# Reading a nanobody interface with a bacterial integrase

Target, a bacterial integrase (possibly one domain of it): MSFDPIAATESAKKVRALRKGKNYKKRTSKLEPFRAEIAKMYTSGASLELIALHLETKHKQYAARSTILRYLHSIGVTRHG

Starting nanobody, numbered sequentially along the chain: QVQLQESGGGLVQAGGSLRVSCAASGRTSRIYTMAWFRQAPGKEREFLAAMDAVGEATYGDSVRGRFTISRDYAKNSVDLQLDGLRPEDTAVYYCAAALGYLERFGPERFDYWGQGTQVTVSS

This is the structural model for those sequences.
């Protein structure tokens, strides 16, 4: 298993050259309640479309594939292939 | 449209093992549940196992502990490992797929079916 530990750093990407003050705005995503589930599905090879279908069907949560992908990247989850 | 093709059936002696496989093709990105059923001559189609989009497996009571389902989401395939085979396991084994979430696994709940693969267990 490709191991990329999920830390509580959902905003690990920095806003380049725009950081002001000491506090990052904590990223609050509508997908956060489903973090572990989405990450597991993605790393197991599920398509973004299947993840979107699952969220809508089981959780009544609507998210576009691009939104799901951006969320996964924001929490440090990636997939090779 | 989704097409399902089973393989891996054959003749095996009692107590033996066999792995049947199912490959899905076509518009597969929305297949929520994949499942295995079997049908012996003169009997109704029997639910064996299913695996949903999140990796949750459900097994029919008659095969619990002997059969193991696995699913490859990237290849859109589902396998059933058949261990401890008995003559009463002789049947045509069918792959099925559903586009929606299922709480119950009657055959009528599945949208797509394969042609089946014969498994024959000799005593």
């Amino acid at each position: 298993m490709s191991f990329d530990p999920i830390a509580a750093t959902e905003s690990a990407k920095k806003v380049r050259a725009l950081r002001k003050g000491k506090n990052y705005k904590k990223r609050t995503s509508k997908l956060e309640p489903f973090r572990a589930e989405i990450a597991k599905m993605y790393t197991s090879g599920a398509s973004l479309e299947l993840i979107a279908l699952h969220l809508e069907t089981k959780h009544k949560q609507y998210a576009a594939r691009s939104t799901i992908l951006r969320y996964l990247h924001s929490i440090g989850v990636t997939r090779h292939g | 449209q989704v097409q399902l093709q089973e393989s891996g059936g054959g003749l095996v002696q009692a107590g033996g093992s066999l792995r049947v496989s199912c490959a899905a093709s076509g518009r597969t990105s929305r297949i929520y549940t994949m499942a295995w059923f079997r049908q012996a001559p003169g009997k109704e189609r029997e639910f064996l196992a299913a695996m949903d989009a999140v990796g949750e497996a459900t097994y029919g009571d008659s095969v619990r502990g002997r059969f193991t389902i696995s699913r490859d989401y990237a290849k859109n395939s589902v396998d059933l490992q058949l261990d401890g085979l008995r003559p009463e396991d002789t049947a045509v084994y069918y792959c099925a797929a559903a586009l929606g979430y299922l709480e119950r696994f009657g055959p009528e709940r599945f949208d797509y079916w394969g042609q089946g693969t014969q498994v024959t267990v000799s005593s």

All structures and binding outcomes here are computed predictions, not measurements.

## Around the target's His54

Problem: The binder receives Ser29 to Asn and Tyr32 to His, both in CDR1. Is this mutant affinity-enhancing, affinity-reducing or neutral?

Solution: Affinity-enhancing, by prediction, so it becomes the running best. Asn29 keeps serine's hydrogen bond to target Glu49. The smaller His32 ring gives up target Leu53 but still lies against target His54 and hydrogen-bonds to it. Binder Tyr101 also gains a backbone hydrogen bond to target Thr57. A compact polar ring may seat the loops better, though neither mutation is tested alone.

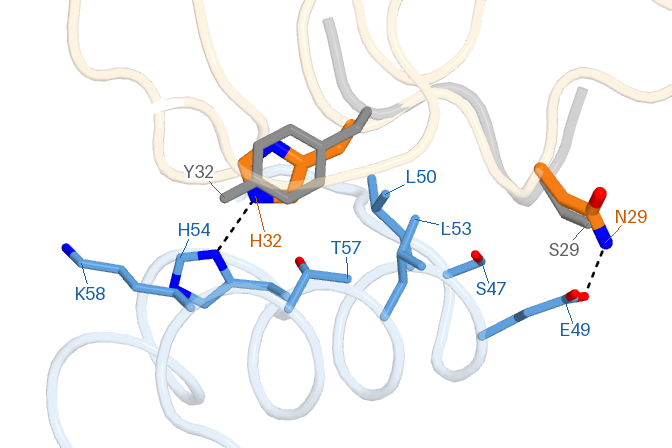
Tyr32 to His and Ser29 to Asn, with old side chains gray, new ones orange and target residues, including Glu49 and His54, blue. These views use one predicted model apiece and draw its polar contacts as dashes; the text counts only contacts that most of the models share.

Problem: Should His32 to Ser with Ala53 to Trp bind worse than the running best?

Solution: Yes, it is predicted to bind far worse, and has no reliable placement. Serine is probably too short to replace the ring against target His54, while tryptophan may not fit where CDR2's alanine meets target Leu50.

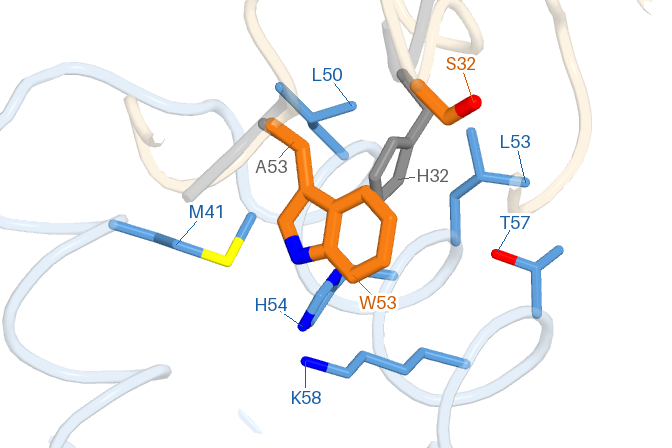
Ala53 to Trp and His32 to Ser, overlaid on the earlier pose near target Leu50 and His54.

Problem: Would Arg30 to Glu, His32 to Tyr and Tyr101 to Gln mature affinity?

Solution: No, predicted affinity erodes sharply, and the binding geometry becomes uncertain. Binder Arg30 forms a salt bridge with target Glu49, which glutamate would tend to repel. Glutamine also removes the CDR3 ring that rests on target Thr57 and Lys58.

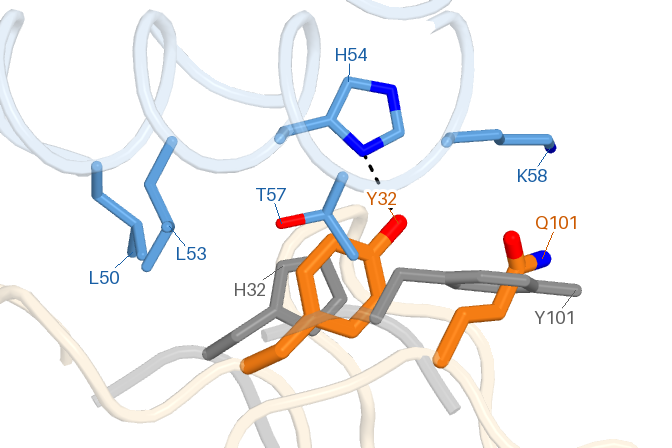
His32 to Tyr and Tyr101 to Gln near target His54, Thr57 and Lys58.

Problem: What is the binding outcome of His32 to Tyr with Leu99 to Thr?

Solution: A large predicted reduction. Tyr32 regains target Leu53, but binder Tyr101 loses its backbone hydrogen bond to target Thr57. In CDR3, Leu99 grazes target Leu53 and Thr57, whereas the shorter threonine reaches only the former. Either mutation could be responsible.

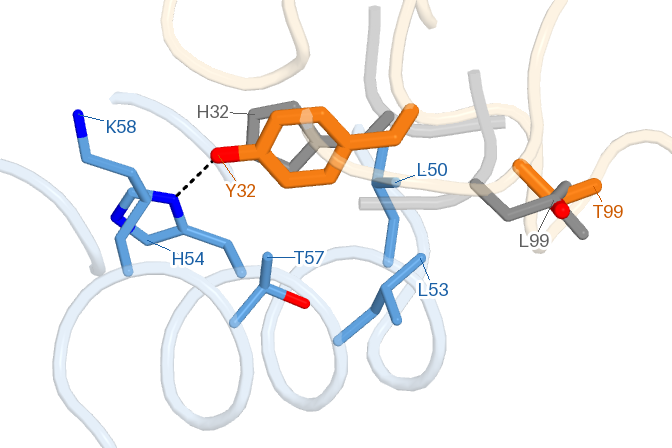
His32 to Tyr and Leu99 to Thr near target Leu53, His54 and Thr57.

Problem: Which binds more strongly, Val54 to Trp or the running best?

Solution: The running best, by a wide predicted margin. In CDR2, Val54 nestles against target Met41 and His54 and makes a backbone hydrogen bond to target Lys40. The mutant cannot be placed with confidence, suggesting that this site has room for a small hydrophobic group but not an indole.

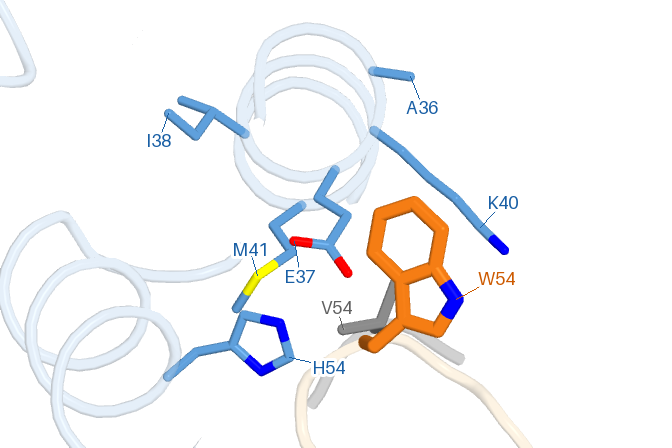
Val54 to Trp near target Lys40, Met41 and His54.

## CDR3 and the target's Thr57

Problem: Is Gly100 to Pro with Tyr101 to Arg affinity-enhancing, affinity-reducing or neutral?

Solution: Strongly affinity-reducing in the model, with no dependable bound structure. Binder Gly100 only brushes target Thr57, while Tyr101 lies along target Thr57 and Lys58. Arginine could bring an unwelcome positive charge to that lysine, and proline could strain the loop.

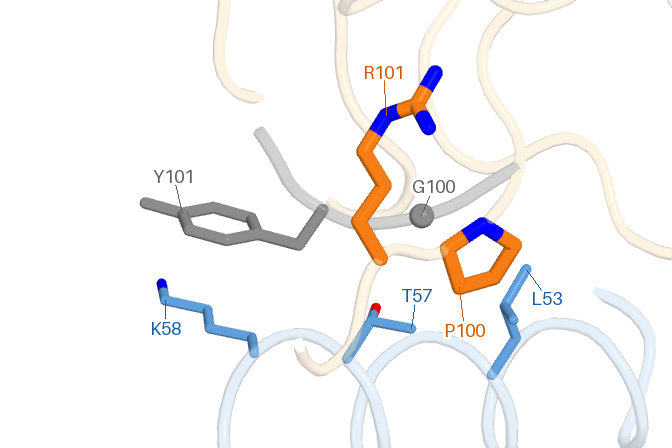
Tyr101 to Arg and Gly100 to Pro, overlaid on the earlier pose near target Thr57 and Lys58.

Problem: Should a mutant with Asn29 to Ser, Gly100 to Arg and Leu102 to Ile bind worse?

Solution: No, it is expected to bind better, and all three mutations enter the running best. Arg100 turns a glancing contact with target Thr57 into a firm one, plausibly through its long side chain. Ser29 keeps the hydrogen bond to target Glu49, and binder position 102 has no lasting contact before or after. The credit cannot be divided among them.

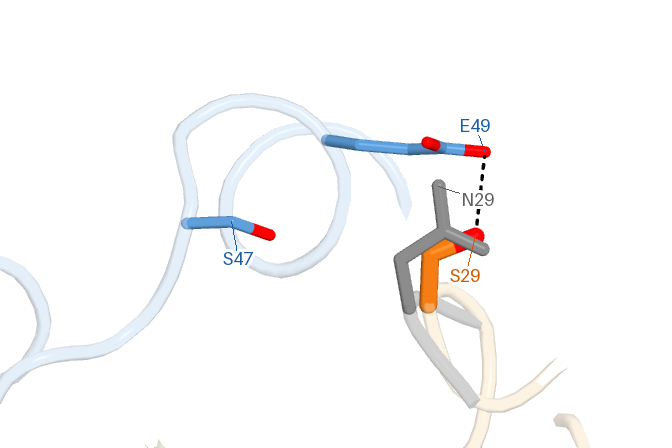
Asn29 to Ser near target Ser47 and Glu49.

Problem: Would Ser29 to Gln, Arg100 to Gln and Tyr101 to Leu count as affinity maturation?

Solution: No, modelled affinity falls steeply, and no trustworthy complex emerges. The original residues hold target Glu49, Thr57 and Lys58. Leucine may be a poor substitute for a flat ring, although either glutamine could also contribute.

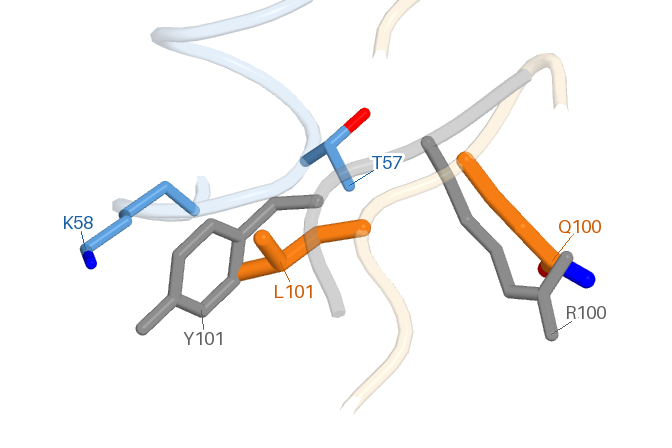
Tyr101 to Leu and Arg100 to Gln near target Thr57 and Lys58.

Problem: What happens to binding with Ile31 to Leu and Leu99 to His?

Solution: A predicted reduction. Binder residue 31 skims target Leu50 either way, and His99 adds a faint touch on target Thr57 to the existing one on target Leu53. These contacts do not explain the loss.

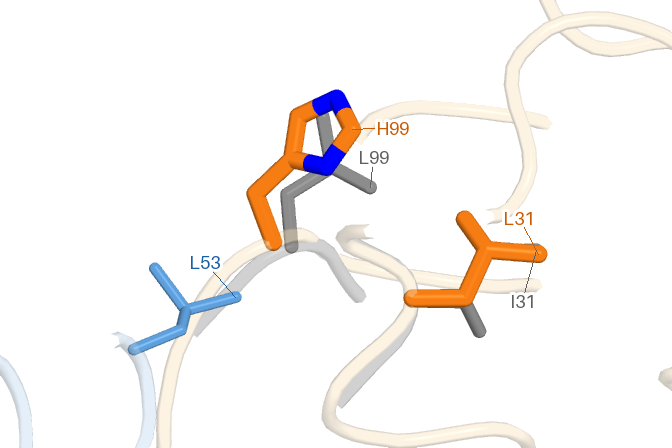
Ile31 to Leu and Leu99 to His near target Leu53.

Problem: How does Arg100 to Pro rank against the running best?

Solution: Their predicted binding looks equivalent, and Arg100 stays. Proline also rests against target Thr57, and binder Arg30 picks up contact with target Glu49. Position 100 apparently needs no charge, and its tolerance of proline casts suspicion on Tyr101 to Arg in the earlier pair.

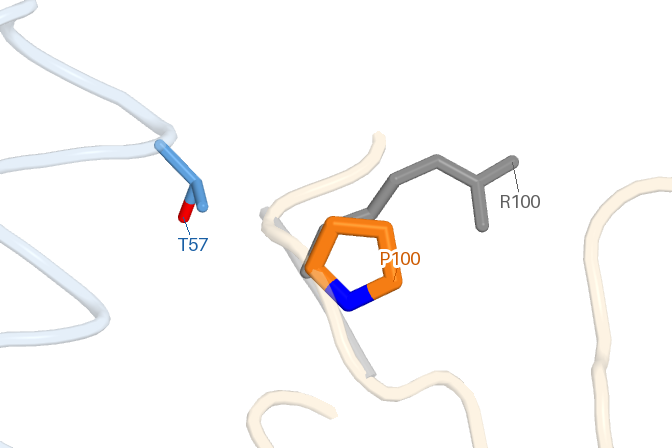
Arg100 to Pro near target Thr57.

## Beside the target's Leu53

Problem: Does Arg30 to Gly with Tyr101 to Asp enhance affinity, reduce it or leave it alone?

Solution: It greatly reduces predicted affinity, leaving the binder's position unresolved. Glycine removes the side chain that, in this running best, leans on target Leu53. Aspartate might seem a good partner for target Lys58, but it lacks the ring that covers both that residue and target Thr57.

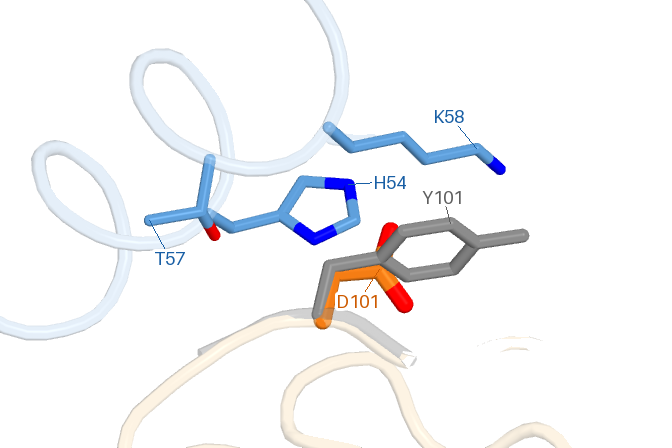
Tyr101 to Asp, overlaid on the earlier pose near target Thr57 and Lys58.

Problem: Should Ser29 to His with Arg30 to Lys bind worse than the running best?

Solution: Yes, the prediction is weaker binding. His29 loses serine's hydrogen bond to target Glu49 and merely brushes the surface. Lys30 keeps the positive charge but scarcely reaches target Leu53, hinting that arginine's length and shape matter.

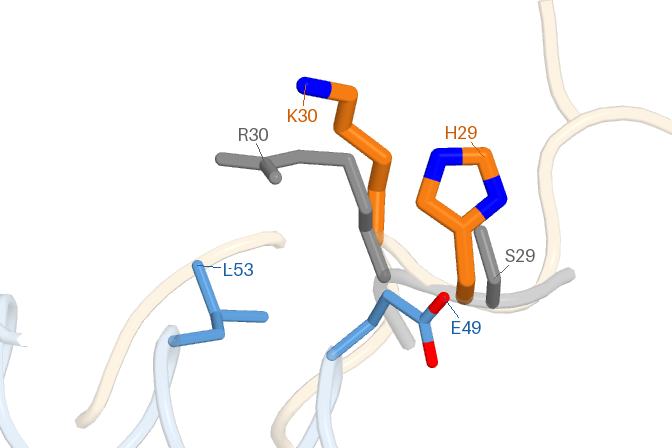
Ser29 to His and Arg30 to Lys near target Glu49 and Leu53.

Problem: Is Leu99 to Tyr an affinity-maturing mutation?

Solution: No, computed affinity erodes. Tyrosine keeps the light contact with target Leu53 and adds one with target Thr57, while binder Arg30 gains contact with target Glu49. Nothing here accounts for the decline, so added contacts alone are a poor guide.

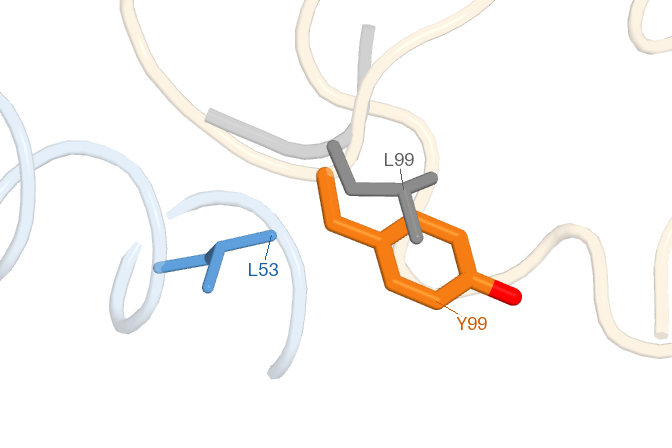
Leu99 to Tyr near target Leu53.

## CDR2 and its neighbours

Problem: What is the binding outcome of Gly55 to Ala?

Solution: A predicted improvement, and Ala55 joins the running best. Glycine grazes target Lys40, and alanine grazes target Ser44 as well. The binder's framework Tyr73 also gains contact with target Gly45. Since alanine's own contacts are slight, its methyl group may help mainly by steadying CDR2.

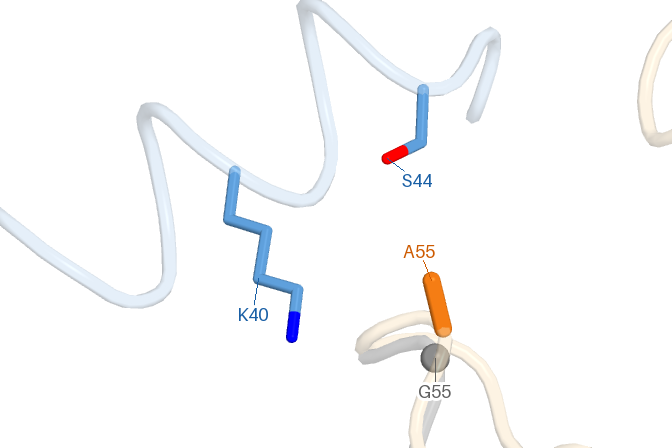
Gly55 to Ala near target Lys40 and Ser44.

Problem: Which binds more strongly, the running best or a mutant with His32 to Tyr, Ala55 to Gly and Arg100 to Tyr?

Solution: The running best is predicted to be far stronger. Tyr32 adds target Leu50 and Leu53, binder Ser29 hydrogen-bonds to target Ser47, and binder Arg30 recovers its salt bridge to target Glu49. However, Gly55 loses touch and Tyr100 only skims target Thr57. Binder Glu56 loses its salt bridge to target Lys40, while binder Val54 and Tyr73 release target Glu37 and Leu50, respectively. The binder may be tilting toward CDR1 at CDR2's expense.

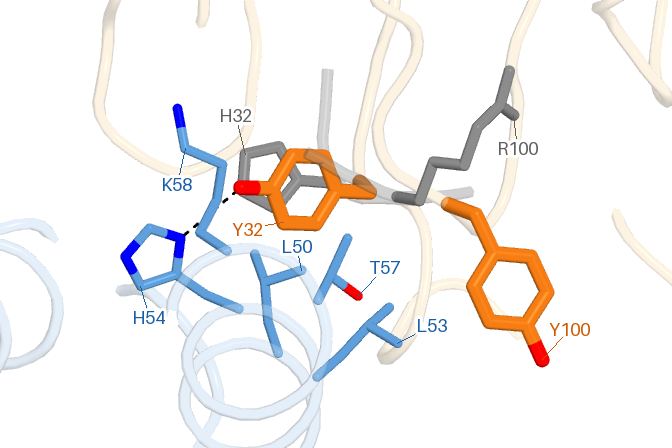
His32 to Tyr and Arg100 to Tyr near target Leu50, Leu53, His54 and Thr57.

Problem: Is Arg30 to Ser with Ala53 to Ser affinity-enhancing, affinity-reducing or neutral?

Solution: Strongly affinity-reducing, as modelled. Ser30 retains only a trace of arginine's contact with target Leu53. Ser53 still sits against target Leu50, but its hydroxyl may suit that greasy neighbour less than alanine's methyl does.

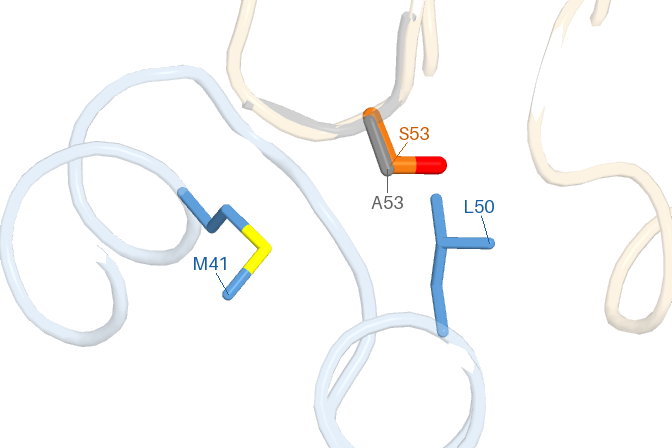
Ala53 to Ser near target Met41 and Leu50.

## CDR1 and the target's leucines

Problem: Should Arg30 to Gly, Ala55 to Gly and Arg100 to Tyr together weaken binding?

Solution: Yes, predicted binding is much weaker. Tyr100 maintains contact with target Thr57, but Gly30 hardly meets target Leu53, Gly55 loses its light contacts, and binder Tyr73 lets go of target Gly45. Two new glycines may also loosen their loops.

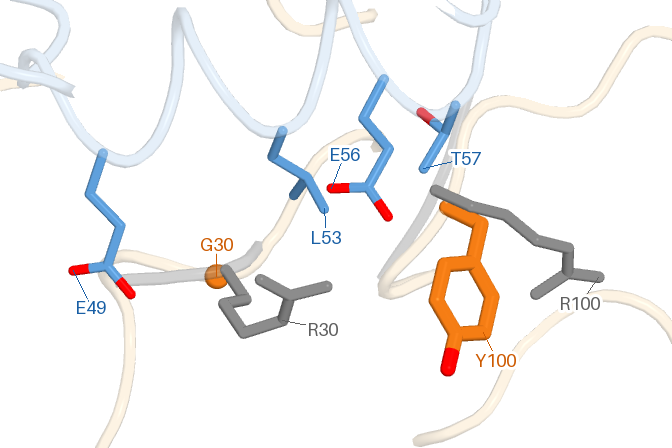
Arg30 to Gly and Arg100 to Tyr near target Glu49, Leu53 and Thr57.

Problem: Would Arg30 to Gly, His32 to Phe and Arg100 to Tyr mature affinity?

Solution: No, expected affinity drops heavily, with no convincing bound arrangement. Phenylalanine keeps a ring, but one that cannot hydrogen-bond to target His54, and glycine again strips the side chain from beside target Leu53. The part played by Tyr100 cannot be separated out.

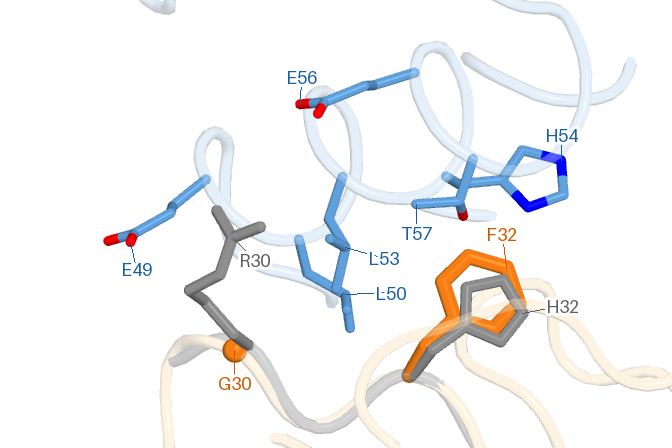
His32 to Phe and Arg30 to Gly, overlaid on the earlier pose near target Leu53 and His54.

Problem: What do Arg30 to Leu and Ile31 to Arg do to binding?

Solution: They bring a large predicted reduction, and the new contacts cannot be assigned reliably. Leucine may not reproduce arginine's reach to target Leu53, while Arg31 puts a charge where isoleucine lightly touches the nonpolar target Leu50 and Leu53.

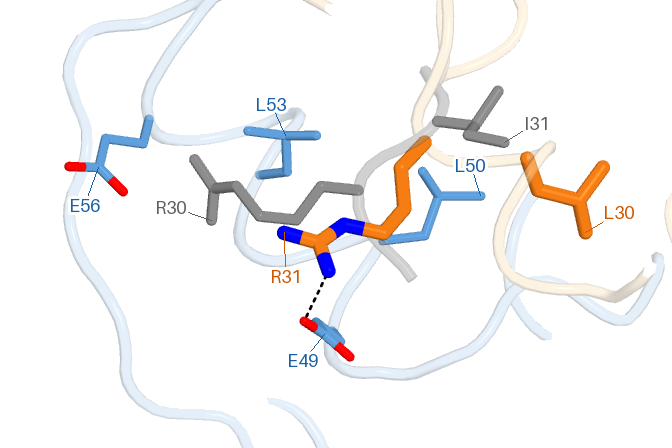
Ile31 to Arg and Arg30 to Leu near target Glu49, Leu50 and Leu53.

## The whole interface

The overall best design carries Tyr32 to His, Gly55 to Ala, Gly100 to Arg and Leu102 to Ile, with position 29 back to serine. It is predicted to bind far better than the starting nanobody, in a confidently modelled complex.

Final sequence: QVQLQESGGGLVQAGGSLRVSCAASGRTSRIHTMAWFRQAPGKEREFLAAMDAVAEATYGDSVRGRFTISRDYAKNSVDLQLDGLRPEDTAVYYCAAALRYIERFGPERFDYWGQGTQVTVSS

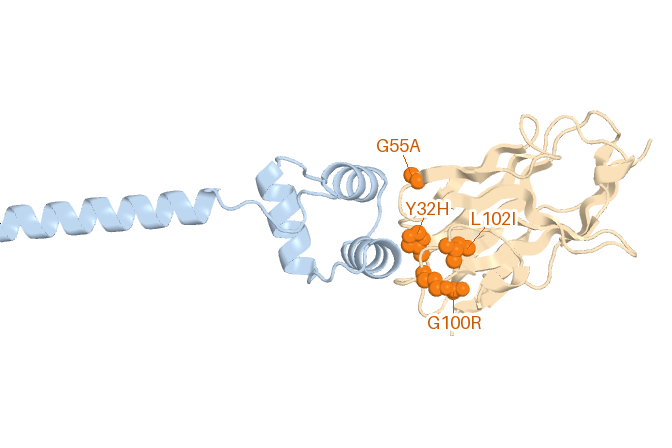
The final complex, with the target pale blue, the binder pale orange and side chains that differ from the start as orange spheres.

In CDR1, the predictions favor a small hydrogen-bonding residue, serine or asparagine, at 29 for target Glu49, arginine at 30 along target Leu53, and histidine at 32 against target His54. In CDR2, they favor compact nonpolar side chains: Ala53 on target Leu50, Val54 among target Glu37, Met41 and His54, and Ala55 at the rim. Binder Glu56 pairs with target Lys40, and framework Tyr73 covers target Ser44, Gly45, Ala46 and Leu50, though neither is probed by mutation. In CDR3, arginine or proline at 100 meets target Thr57, and aromatic Tyr101 spans target Thr57 and Lys58.

The predictions disfavor large aromatic replacements for binder Val54 and Leu99, each tested alone. Every mutant that replaces binder Arg30, His32, Ala53 or Tyr101 also fares worse, but always with other mutations present, so the case for keeping each is less direct.